The target is the divalent-cation tolerance protein CutA from Campylobacterales. The site spans several strands, a short stretch of helix and the adjoining loops, and it mixes aromatic side chains with acidic and other polar ones. The binder is a nanobody (VHH).

Target sequence: MKTIIIQTTCSSEEEAENIAKILIEEKFAACIQLSQMKSFYNWDNQFCSDKETLLNIKTRKKHFKKIKSKIKELHSYDVPEIIQLDISKSSKKYLKFIKDNTI

Starting nanobody sequence: EVQLVESGGGLVQPGRSLTLSCAASGFLAPDHSVGWYRQAPGKQRELVAAIGNTVANYADSVKGRFTISRDNAKNSIYLQMNSLRPEDTALYYCARITKFKPRWTVLVWGQGTQVTVSS

The predicted pose of the binder on its target:
């Protein structure tokens, strides 16, 4: 079983919590961690700096497309960040936790 | 390129309702975000409501009173304005917009329709 982290960012903690609750309740993800961050980027020919909430979504690799579709449905951004990080190794008990808590 | 034409503005008494319509001609995909802005006399344009694929956003001053909707089959965007107040008096613009991270950017403006709320 291959496991991944999916990352996305939201403009508010409330939005991030809503997405996290839905993904956990539907068992597309085993664990989702939220953290506050500051993003620096260029957009529309301007230097931008904004506060965002990061979601780290622990799940099975096979769920990437379903989670991407769900995030696009729920997310307020038109171009939400949705990236996959492959988990090369995980402790056996944590891997079982992911398996037992995802469909 | 999309063109946006607003209609439905007018003079209305406080407490009454009004529906603004925006007809889009040209290409507008269902996942393109659209919104309504307004400009009161002497003020800058402000976002009133926005809708993307499924998520709507509202300015605090209109939450609970205004509802944005879209009908992709008719290529139209609507703003239902209930419980209108004199401070809602403004020129209302339909806009094709995008939200990249927390930033709104207007890509195309409509021409505007006047809403006047007075006795």
């Amino acid at each position: 079983m291959k496991t991944i982290i999916i990352q996305t960012t939201c403009s508010s903690e409330e939005e991030a919590e809503n997405i996290a609750k839905i993904l956990i309740e539907e068992k597309f993800a085993a664990c989702i961690q939220l953290s506050q961050m500051k993003s620096f980027y260029n957009w529309d020919n301007q230097f931008c700096s904004d506060k965002e909430t990061l979601l780290n979504i622990k799940t099975r690799k096979k769920h990437f497309k379903k989670i991407k579709s769900k995030i696009k449905e729920l997310h307020s951004y038109d171009v939400p960040e949705i990236i996959q990080l492959d988990i090369s190794k995980s402790s056996k008990k944590y891997l079982k936790f992911i398996k037992d808590n995802t469909i | 390129e999309v063109q946006l034409v607003e209609s439905g503005g007018g003079l209305v008494q406080p407490g009454r309702s009004l529906t603004l319509s925006c007809a889009a001609s040209g290409f507008l995909a269902p996942d393109h975000s659209v919104g309504w802005y307004r400009q009161a006399p002497g003020k800058q344009r402000e976002l009133v409501a926005a809708i993307g694929n499924t998520v709507a956003n509202y300015a605090d001053s209109v939450k609970g009173r205004f509802t944005i909707s879209r009908d992709n089959a008719k290529n139209s965007i609507y703003l239902q304005m209930n419980s209108l107040r004199p401070e809602d008096t403004a020129l209302y613009y339909c806009a094709r917009i995008t939200k990249f991270k927390p930033r709104w950017t207007v890509l195309v403006w409509g021409q505007g329709t006047q809403v006047t709320v007075s006795s």

Residues are numbered sequentially along each chain, not by an antibody scheme. All structures and effects on binding are computed, and none is measured experimentally. Each trial makes one change to the current lead, which at first is the starting design.

Trial 1 changes phenylalanine 100 to arginine in CDR3, and the variant's affinity is estimated to be lower than that of the current lead. Phe100 rests against the target's Tyr41, Trp43 and Val79, whereas the arginine variant cannot be placed reliably. A charged group probably suits this aromatic and aliphatic patch poorly.

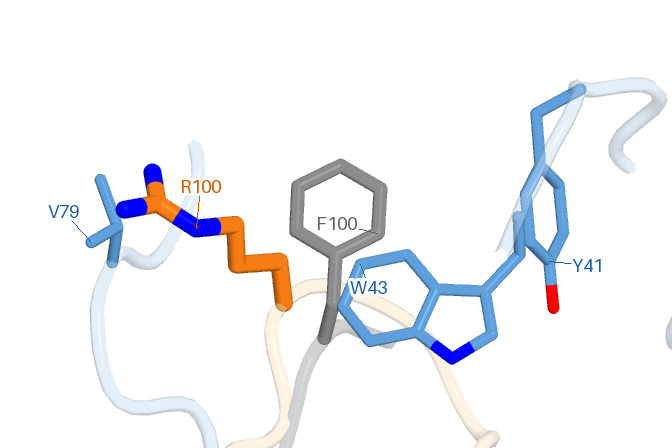
Phenylalanine 100 to arginine, with the old side chain in gray, the new one in orange and target Tyr41, Trp43 and Val79 in blue. Dashes in these pictures mark polar contacts in a single prediction; a bond that most other predictions lack is treated as absent in the text.

Trial 2, lysine 99 to tyrosine in CDR3, gives a worse predicted binder. Lys99 hydrogen-bonds to the target's Ser76, lies along Tyr77 and pairs its backbone with that of Asp78. The variant's binding geometry is uncertain, so a poor fit of the rigid ring against this loop is only a possible explanation.

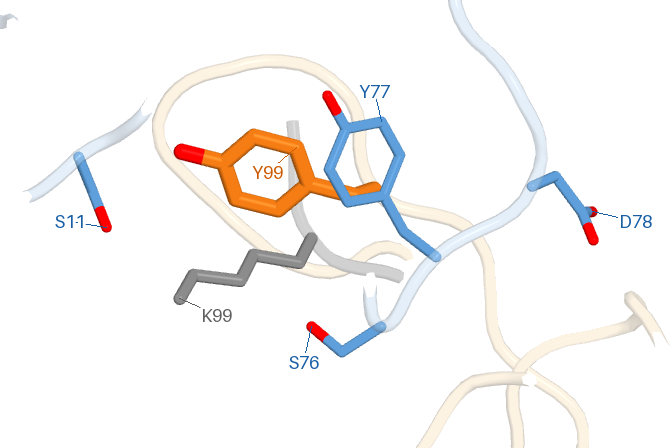
Lysine 99 to tyrosine, with target Ser11, Ser76, Tyr77 and Asp78.

In trial 3, with proline 102 to arginine in place in CDR3, modelled binding is about the same as for the current lead. Pro102 touches the target's Asp50 and Tyr77. Arginine keeps Asp50, leaves Tyr77 and hydrogen-bonds to the target backbone at Ser11 and Lys51. Nearby CDR3 residues gain contacts, but the binder's Thr54 and Val55 lose theirs, which may cancel the benefit. Proline stays.

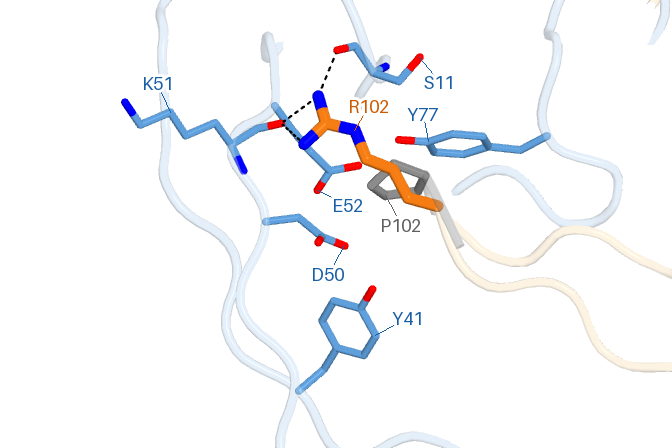
Proline 102 to arginine, with target Ser11, Tyr41, Asp50, Lys51, Glu52 and Tyr77.

When trial 4 introduces lysine 101 to asparagine in CDR3, binding is predicted to weaken. Lys101 lies against the target's Tyr41 and Tyr77 and forms salt bridges with Glu52 and Glu81. No dependable arrangement emerges for the variant, but a short, neutral asparagine would be expected to lack both the reach and the charge for these glutamates.

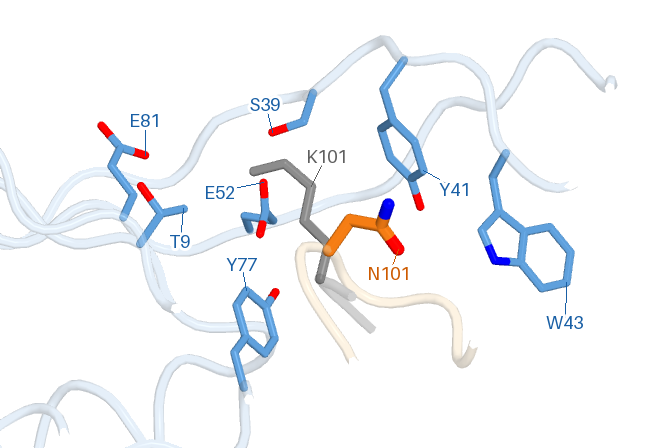
Lysine 101 to asparagine, with target Thr9, Ser39, Tyr41, Trp43, Glu52, Tyr77 and Glu81.

Trial 5 changes serine 33 to valine in CDR1, and the computed result is impaired binding. Ser33 hydrogen-bonds to the target's Asp78. Valine has no hydroxyl to offer and may crowd the carboxylate, although the modelled complex is too uncertain to show this.

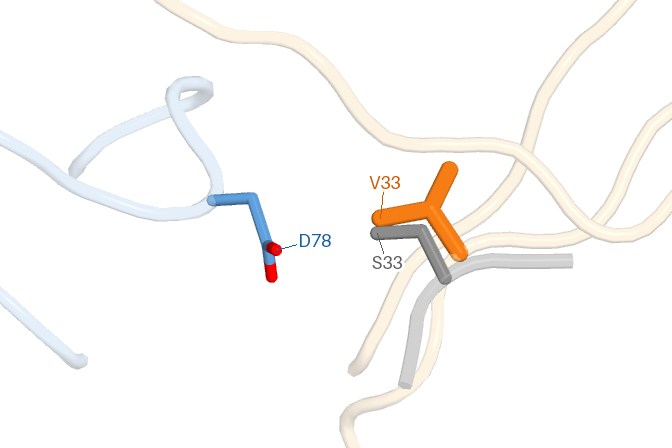
Serine 33 to valine, with target Asp78.

In trial 6, the lysine 99 to arginine variant has a higher estimated affinity than the current lead. Arg99 makes the same contacts as lysine with the target's Ser76, Tyr77 and Asp78, so these alone do not explain the gain. The binder's Pro102 newly meets target Ser11 and Glu52, which suggests that CDR3 settles more closely. This variant becomes the current lead.

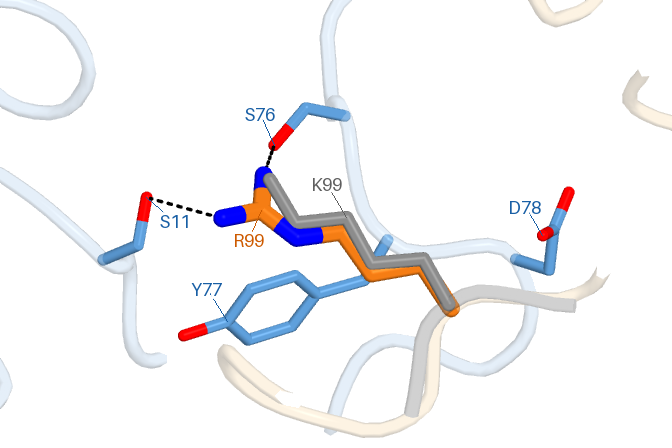
Lysine 99 to arginine, with target Ser11, Ser76, Tyr77 and Asp78.

Trial 7, isoleucine 97 to leucine in CDR3, brings essentially no change in predicted binding. Both of these similar hydrophobic residues only graze the target's Asp78. The backbone of binder Ser33 gains a hydrogen bond to that aspartate, while binder Pro102 loses its recent contacts, apparently an even exchange. Isoleucine is retained.

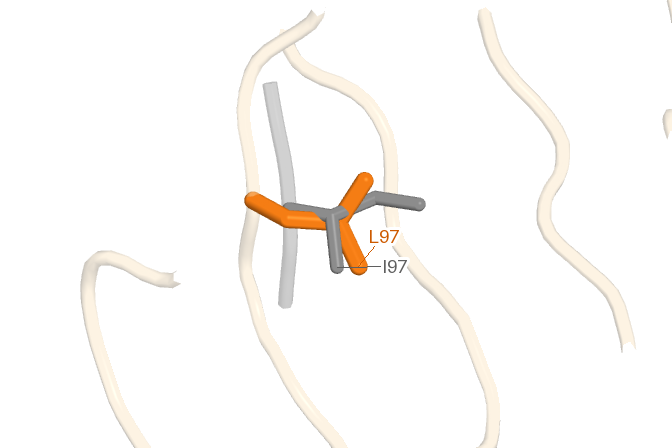
Isoleucine 97 to leucine, with no target residue near enough to be drawn.

With phenylalanine 100 to valine in place in trial 8, modelled binding is weaker than for the current lead. Valine still touches the target's Trp43 and Val79 but no longer reaches Tyr41. Beside it, binder Lys101 loses its salt bridge to target Glu81 and its packing against Glu52 and Tyr77. Together with the arginine result at position 100, this suggests that the patch needs size as well as hydrophobicity.

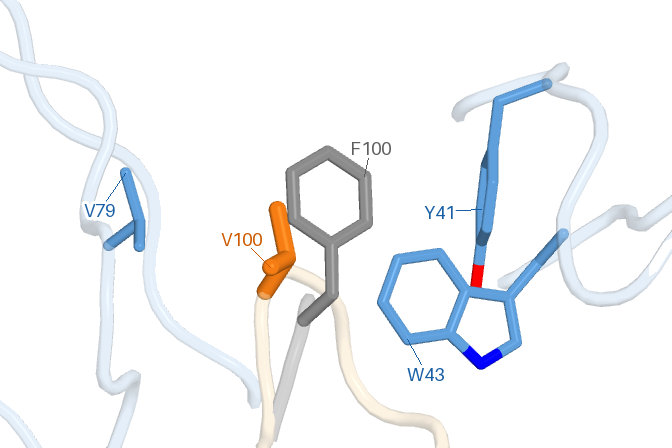
Phenylalanine 100 to valine, with target Tyr41, Trp43 and Val79.

When trial 9 introduces arginine 99 to methionine, predicted binding is greatly weakened. Arg99 hydrogen-bonds to the target's Ser76 while lying along Tyr77, and the variant has no trustworthy placement to compare. Methionine is long and flexible but lacks a charged, hydrogen-donating tip, so length alone seems insufficient.

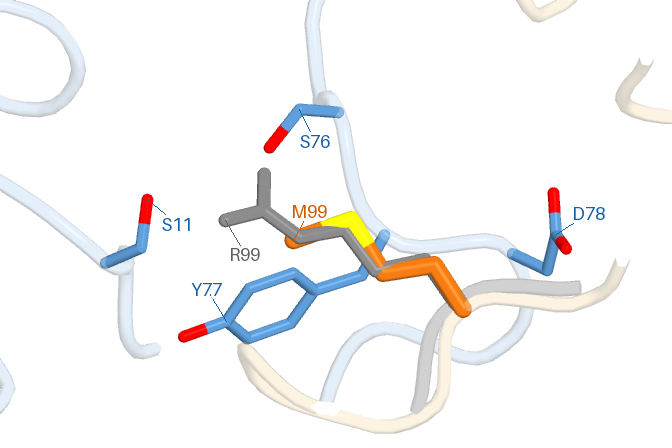
Arginine 99 to methionine, with target Ser11, Ser76, Tyr77 and Asp78.

Trial 10 changes asparagine 57 to tyrosine in CDR2, with no net effect on computed binding. Asn57 only brushes the target's Ser76, and tyrosine finds no lasting partner. The position appears peripheral, and the change is not carried forward.

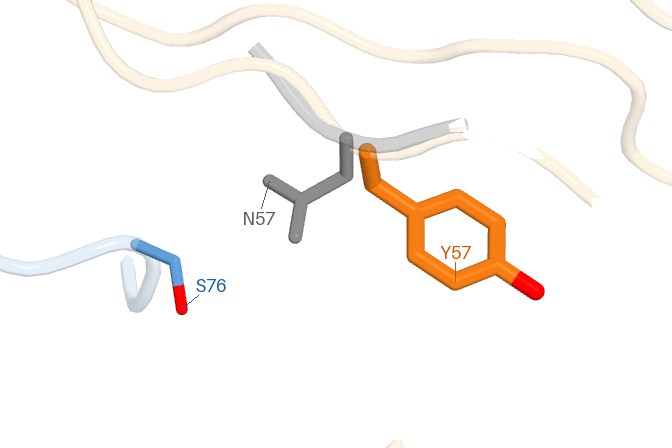
Asparagine 57 to tyrosine, with target Ser76.

In trial 11, the affinity of the serine 33 to alanine variant is estimated to be below that of the current lead. The hydrogen bond to the target's Asp78 gives way to a marginal contact, and binder Phe100 loses touch with target Val79. Since small alanine and bulkier valine both fall short, the missing hydroxyl is a likelier common cause than crowding.

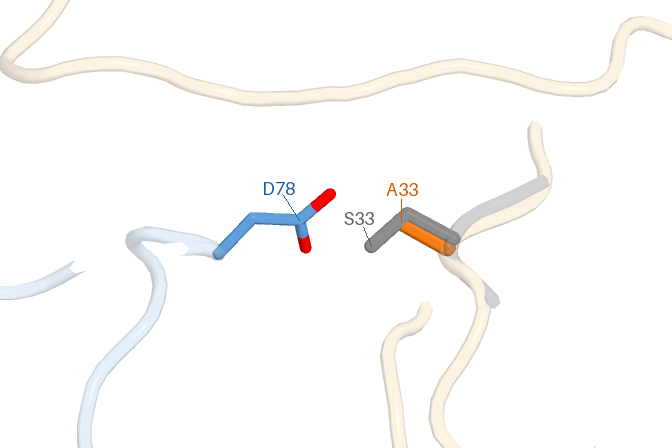
Serine 33 to alanine, with target Asp78.

Trial 12, glycine 52 to arginine in CDR2, gives a far better predicted binder. Glycine has no persistent contact, whereas arginine hydrogen-bonds to the target backbone at Lys72 and His75, where the helix runs into a loop. The binder's Asn53 also bonds to the backbone of target Glu73. Carbonyls exposed at the end of a helix suit a positive hydrogen-bond donor, which plausibly outweighs the hydrogen bonds lost by binder Arg103 and Thr105. The change joins Arg99 in the current lead.

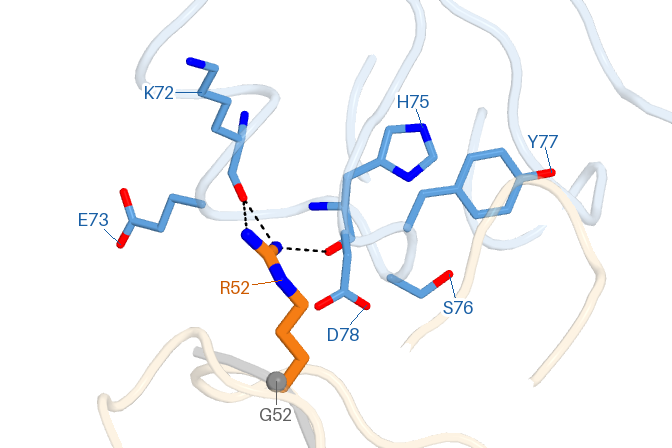
Glycine 52 to arginine, with target Lys72, Glu73, His75, Ser76, Tyr77 and Asp78.

With arginine 99 to histidine in place in trial 13, modelled binding is far weaker. Histidine keeps contact with the target's Ser76, Tyr77 and Asp78 but lacks the hydrogen bond to Ser11 that arginine makes in the current lead. Binder Lys101 also loses its salt bridge to target Glu81, although binder Arg52 gains one to Asp78. The shorter reach and largely neutral state of histidine may account for the drop.

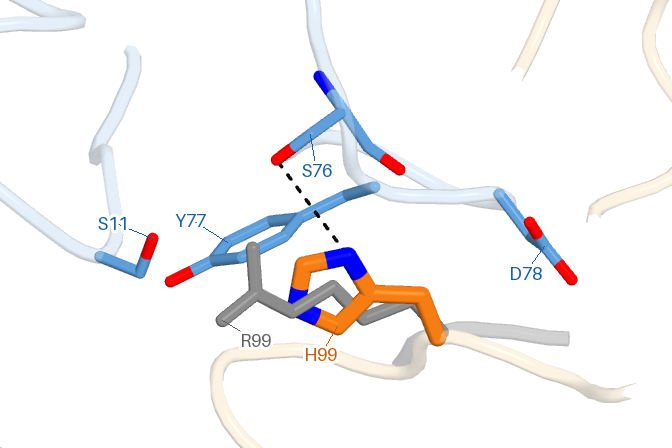
Arginine 99 to histidine, with target Ser11, Ser76, Tyr77 and Asp78.

When trial 14 introduces isoleucine 97 to lysine, binding is predicted to weaken sharply. Either residue scarcely reaches the target's Asp78, so direct contacts do not explain the result. Some polar contacts form elsewhere, but the binder's Val55 and Arg99 lose their packing against target Ser76, and the bridge from binder Lys101 to target Glu81 breaks. Because leucine is tolerated, a hydrophobic residue here may support the shape of CDR3.

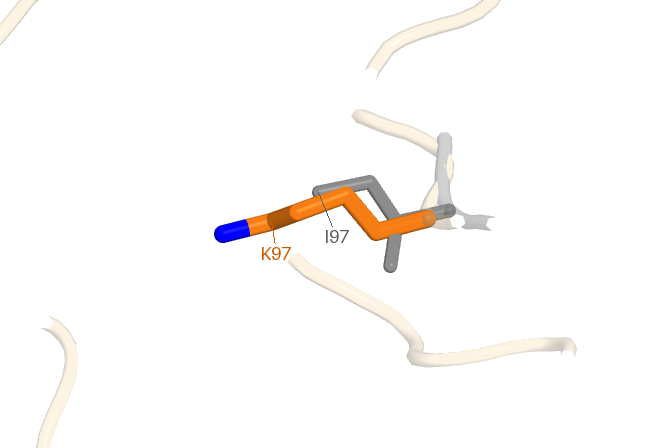
Isoleucine 97 to lysine, with no target residue close enough to appear.

Trial 15 changes threonine 98 to phenylalanine in CDR3, and the computed result is enhanced binding. Thr98 rests only on the target's Asp78, while the ring also reaches Trp43 and Val79, probably extending the hydrophobic contact made by binder Phe100. A salt bridge also forms between binder Arg52 and target Asp78, although trials 13 and 14 show that this bridge does not ensure a gain. Phe98 is carried into the current lead.

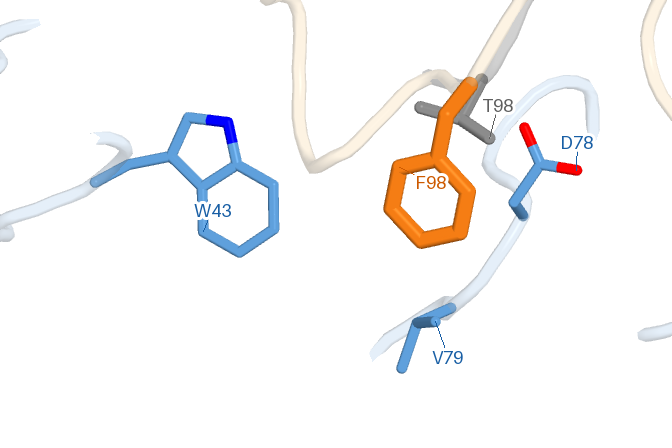
Threonine 98 to phenylalanine, with target Trp43, Asp78 and Val79.

In trial 16, the arginine 52 to tryptophan variant has a far lower estimated affinity than the current lead. Tryptophan lies against the target's Leu74, His75 and Ser76 and hydrogen-bonds to the Leu74 backbone. It gives up arginine's bonds to the backbone of target Lys72 and His75, along with the Asp78 salt bridge. The benefit of arginine over glycine therefore seems to come from charge and hydrogen bonding more than from bulk.

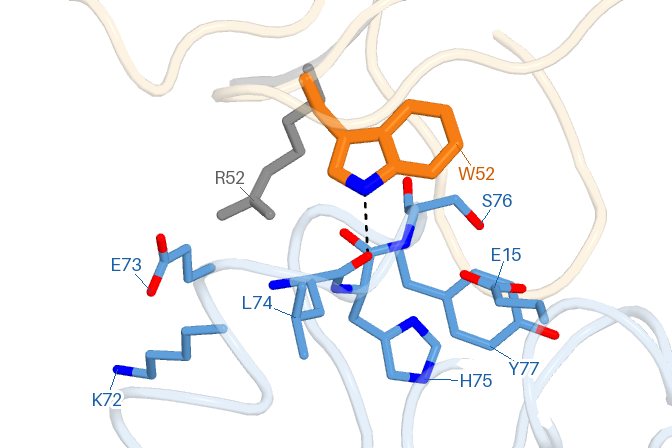
Arginine 52 to tryptophan, with target Glu15, Lys72, Glu73, Leu74, His75, Ser76 and Tyr77.

Trial 17, arginine 99 to glycine, gives a much worse predicted binder. The main-chain hydrogen bonds to the target's Asp78 survive, but the contacts with Ser11, Ser76 and Tyr77 disappear with the side chain. Backbone pairing is apparently not enough, and glycine may also loosen the loop.

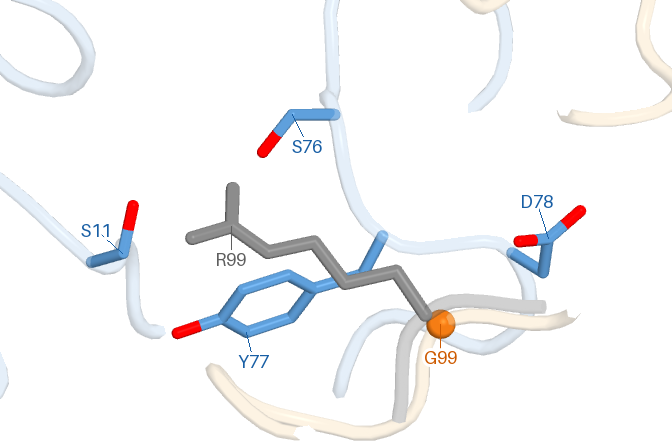
Arginine 99 to glycine, with target Ser11, Ser76, Tyr77 and Asp78.

In trial 18, with arginine 103 to tyrosine in place in CDR3, modelled binding is weaker than for the current lead. Arg103 touches the target's Cys48 and forms a salt bridge with Asp50. Tyrosine spreads onto Tyr41 and Trp43 as well, but replaces the bridge with a hydrogen bond. Binder Lys101 loses its bridge to target Glu81, and binder Pro102 parts from target Ser11 and Glu52. The added aromatic contact does not appear to repay these losses, and arginine stays.

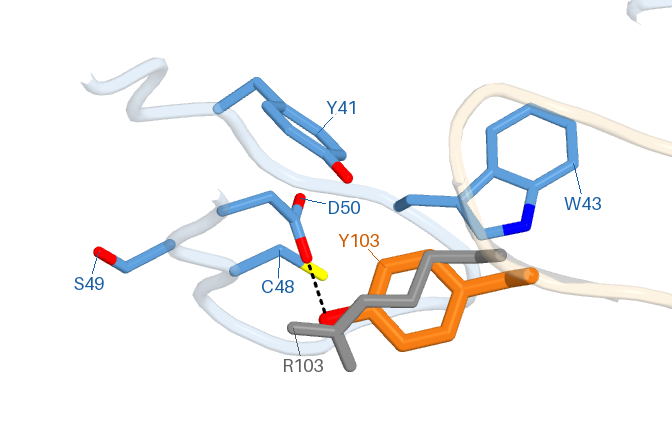
Arginine 103 to tyrosine, with target Tyr41, Trp43, Cys48, Ser49 and Asp50.

The best design of the series is that of trial 15, which combines glycine 52 to arginine, threonine 98 to phenylalanine and lysine 99 to arginine. It is predicted to bind far better than the starting design, and its interface is modelled with confidence.

Final nanobody sequence: EVQLVESGGGLVQPGRSLTLSCAASGFLAPDHSVGWYRQAPGKQRELVAAIRNTVANYADSVKGRFTISRDNAKNSIYLQMNSLRPEDTALYYCARIFRFKPRWTVLVWGQGTQVTVSS

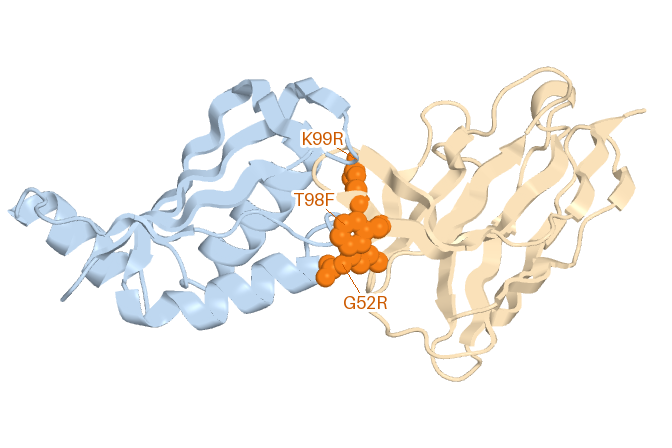
The whole final complex, with the target in pale blue, the binder in pale orange and the side chains that differ from the start as orange spheres.

Against this target, the predictions favor a binder that combines aromatic packing with long, positively charged side chains. CDR3 carries most of the interface. Its Phe98 and Phe100 together cover the target patch formed by Tyr41, Trp43 and Val79. Binder position 99 does best with arginine, which reaches target Ser11, Ser76 and Tyr77 while its backbone pairs with Asp78. Binder Lys101 complements the target's Glu52 and Glu81, and binder Arg103 its Asp50. Outside CDR3, the predictions favor arginine at binder position 52, facing the target's helix end and Asp78, and a small hydroxyl-bearing residue at position 33 for the same aspartate.

The predictions disfavor neutral replacements for these basic residues, even ones that add packing, as well as a small or charged residue at position 100, loss of the hydroxyl at 33 and lysine at the hydrophobic position 97. The salt bridge from binder Lys101 to target Glu81 seems worth preserving, since its loss accompanies several drops in predicted binding. Binder positions 57 and 102 appear more tolerant, although only one alternative is tried at each.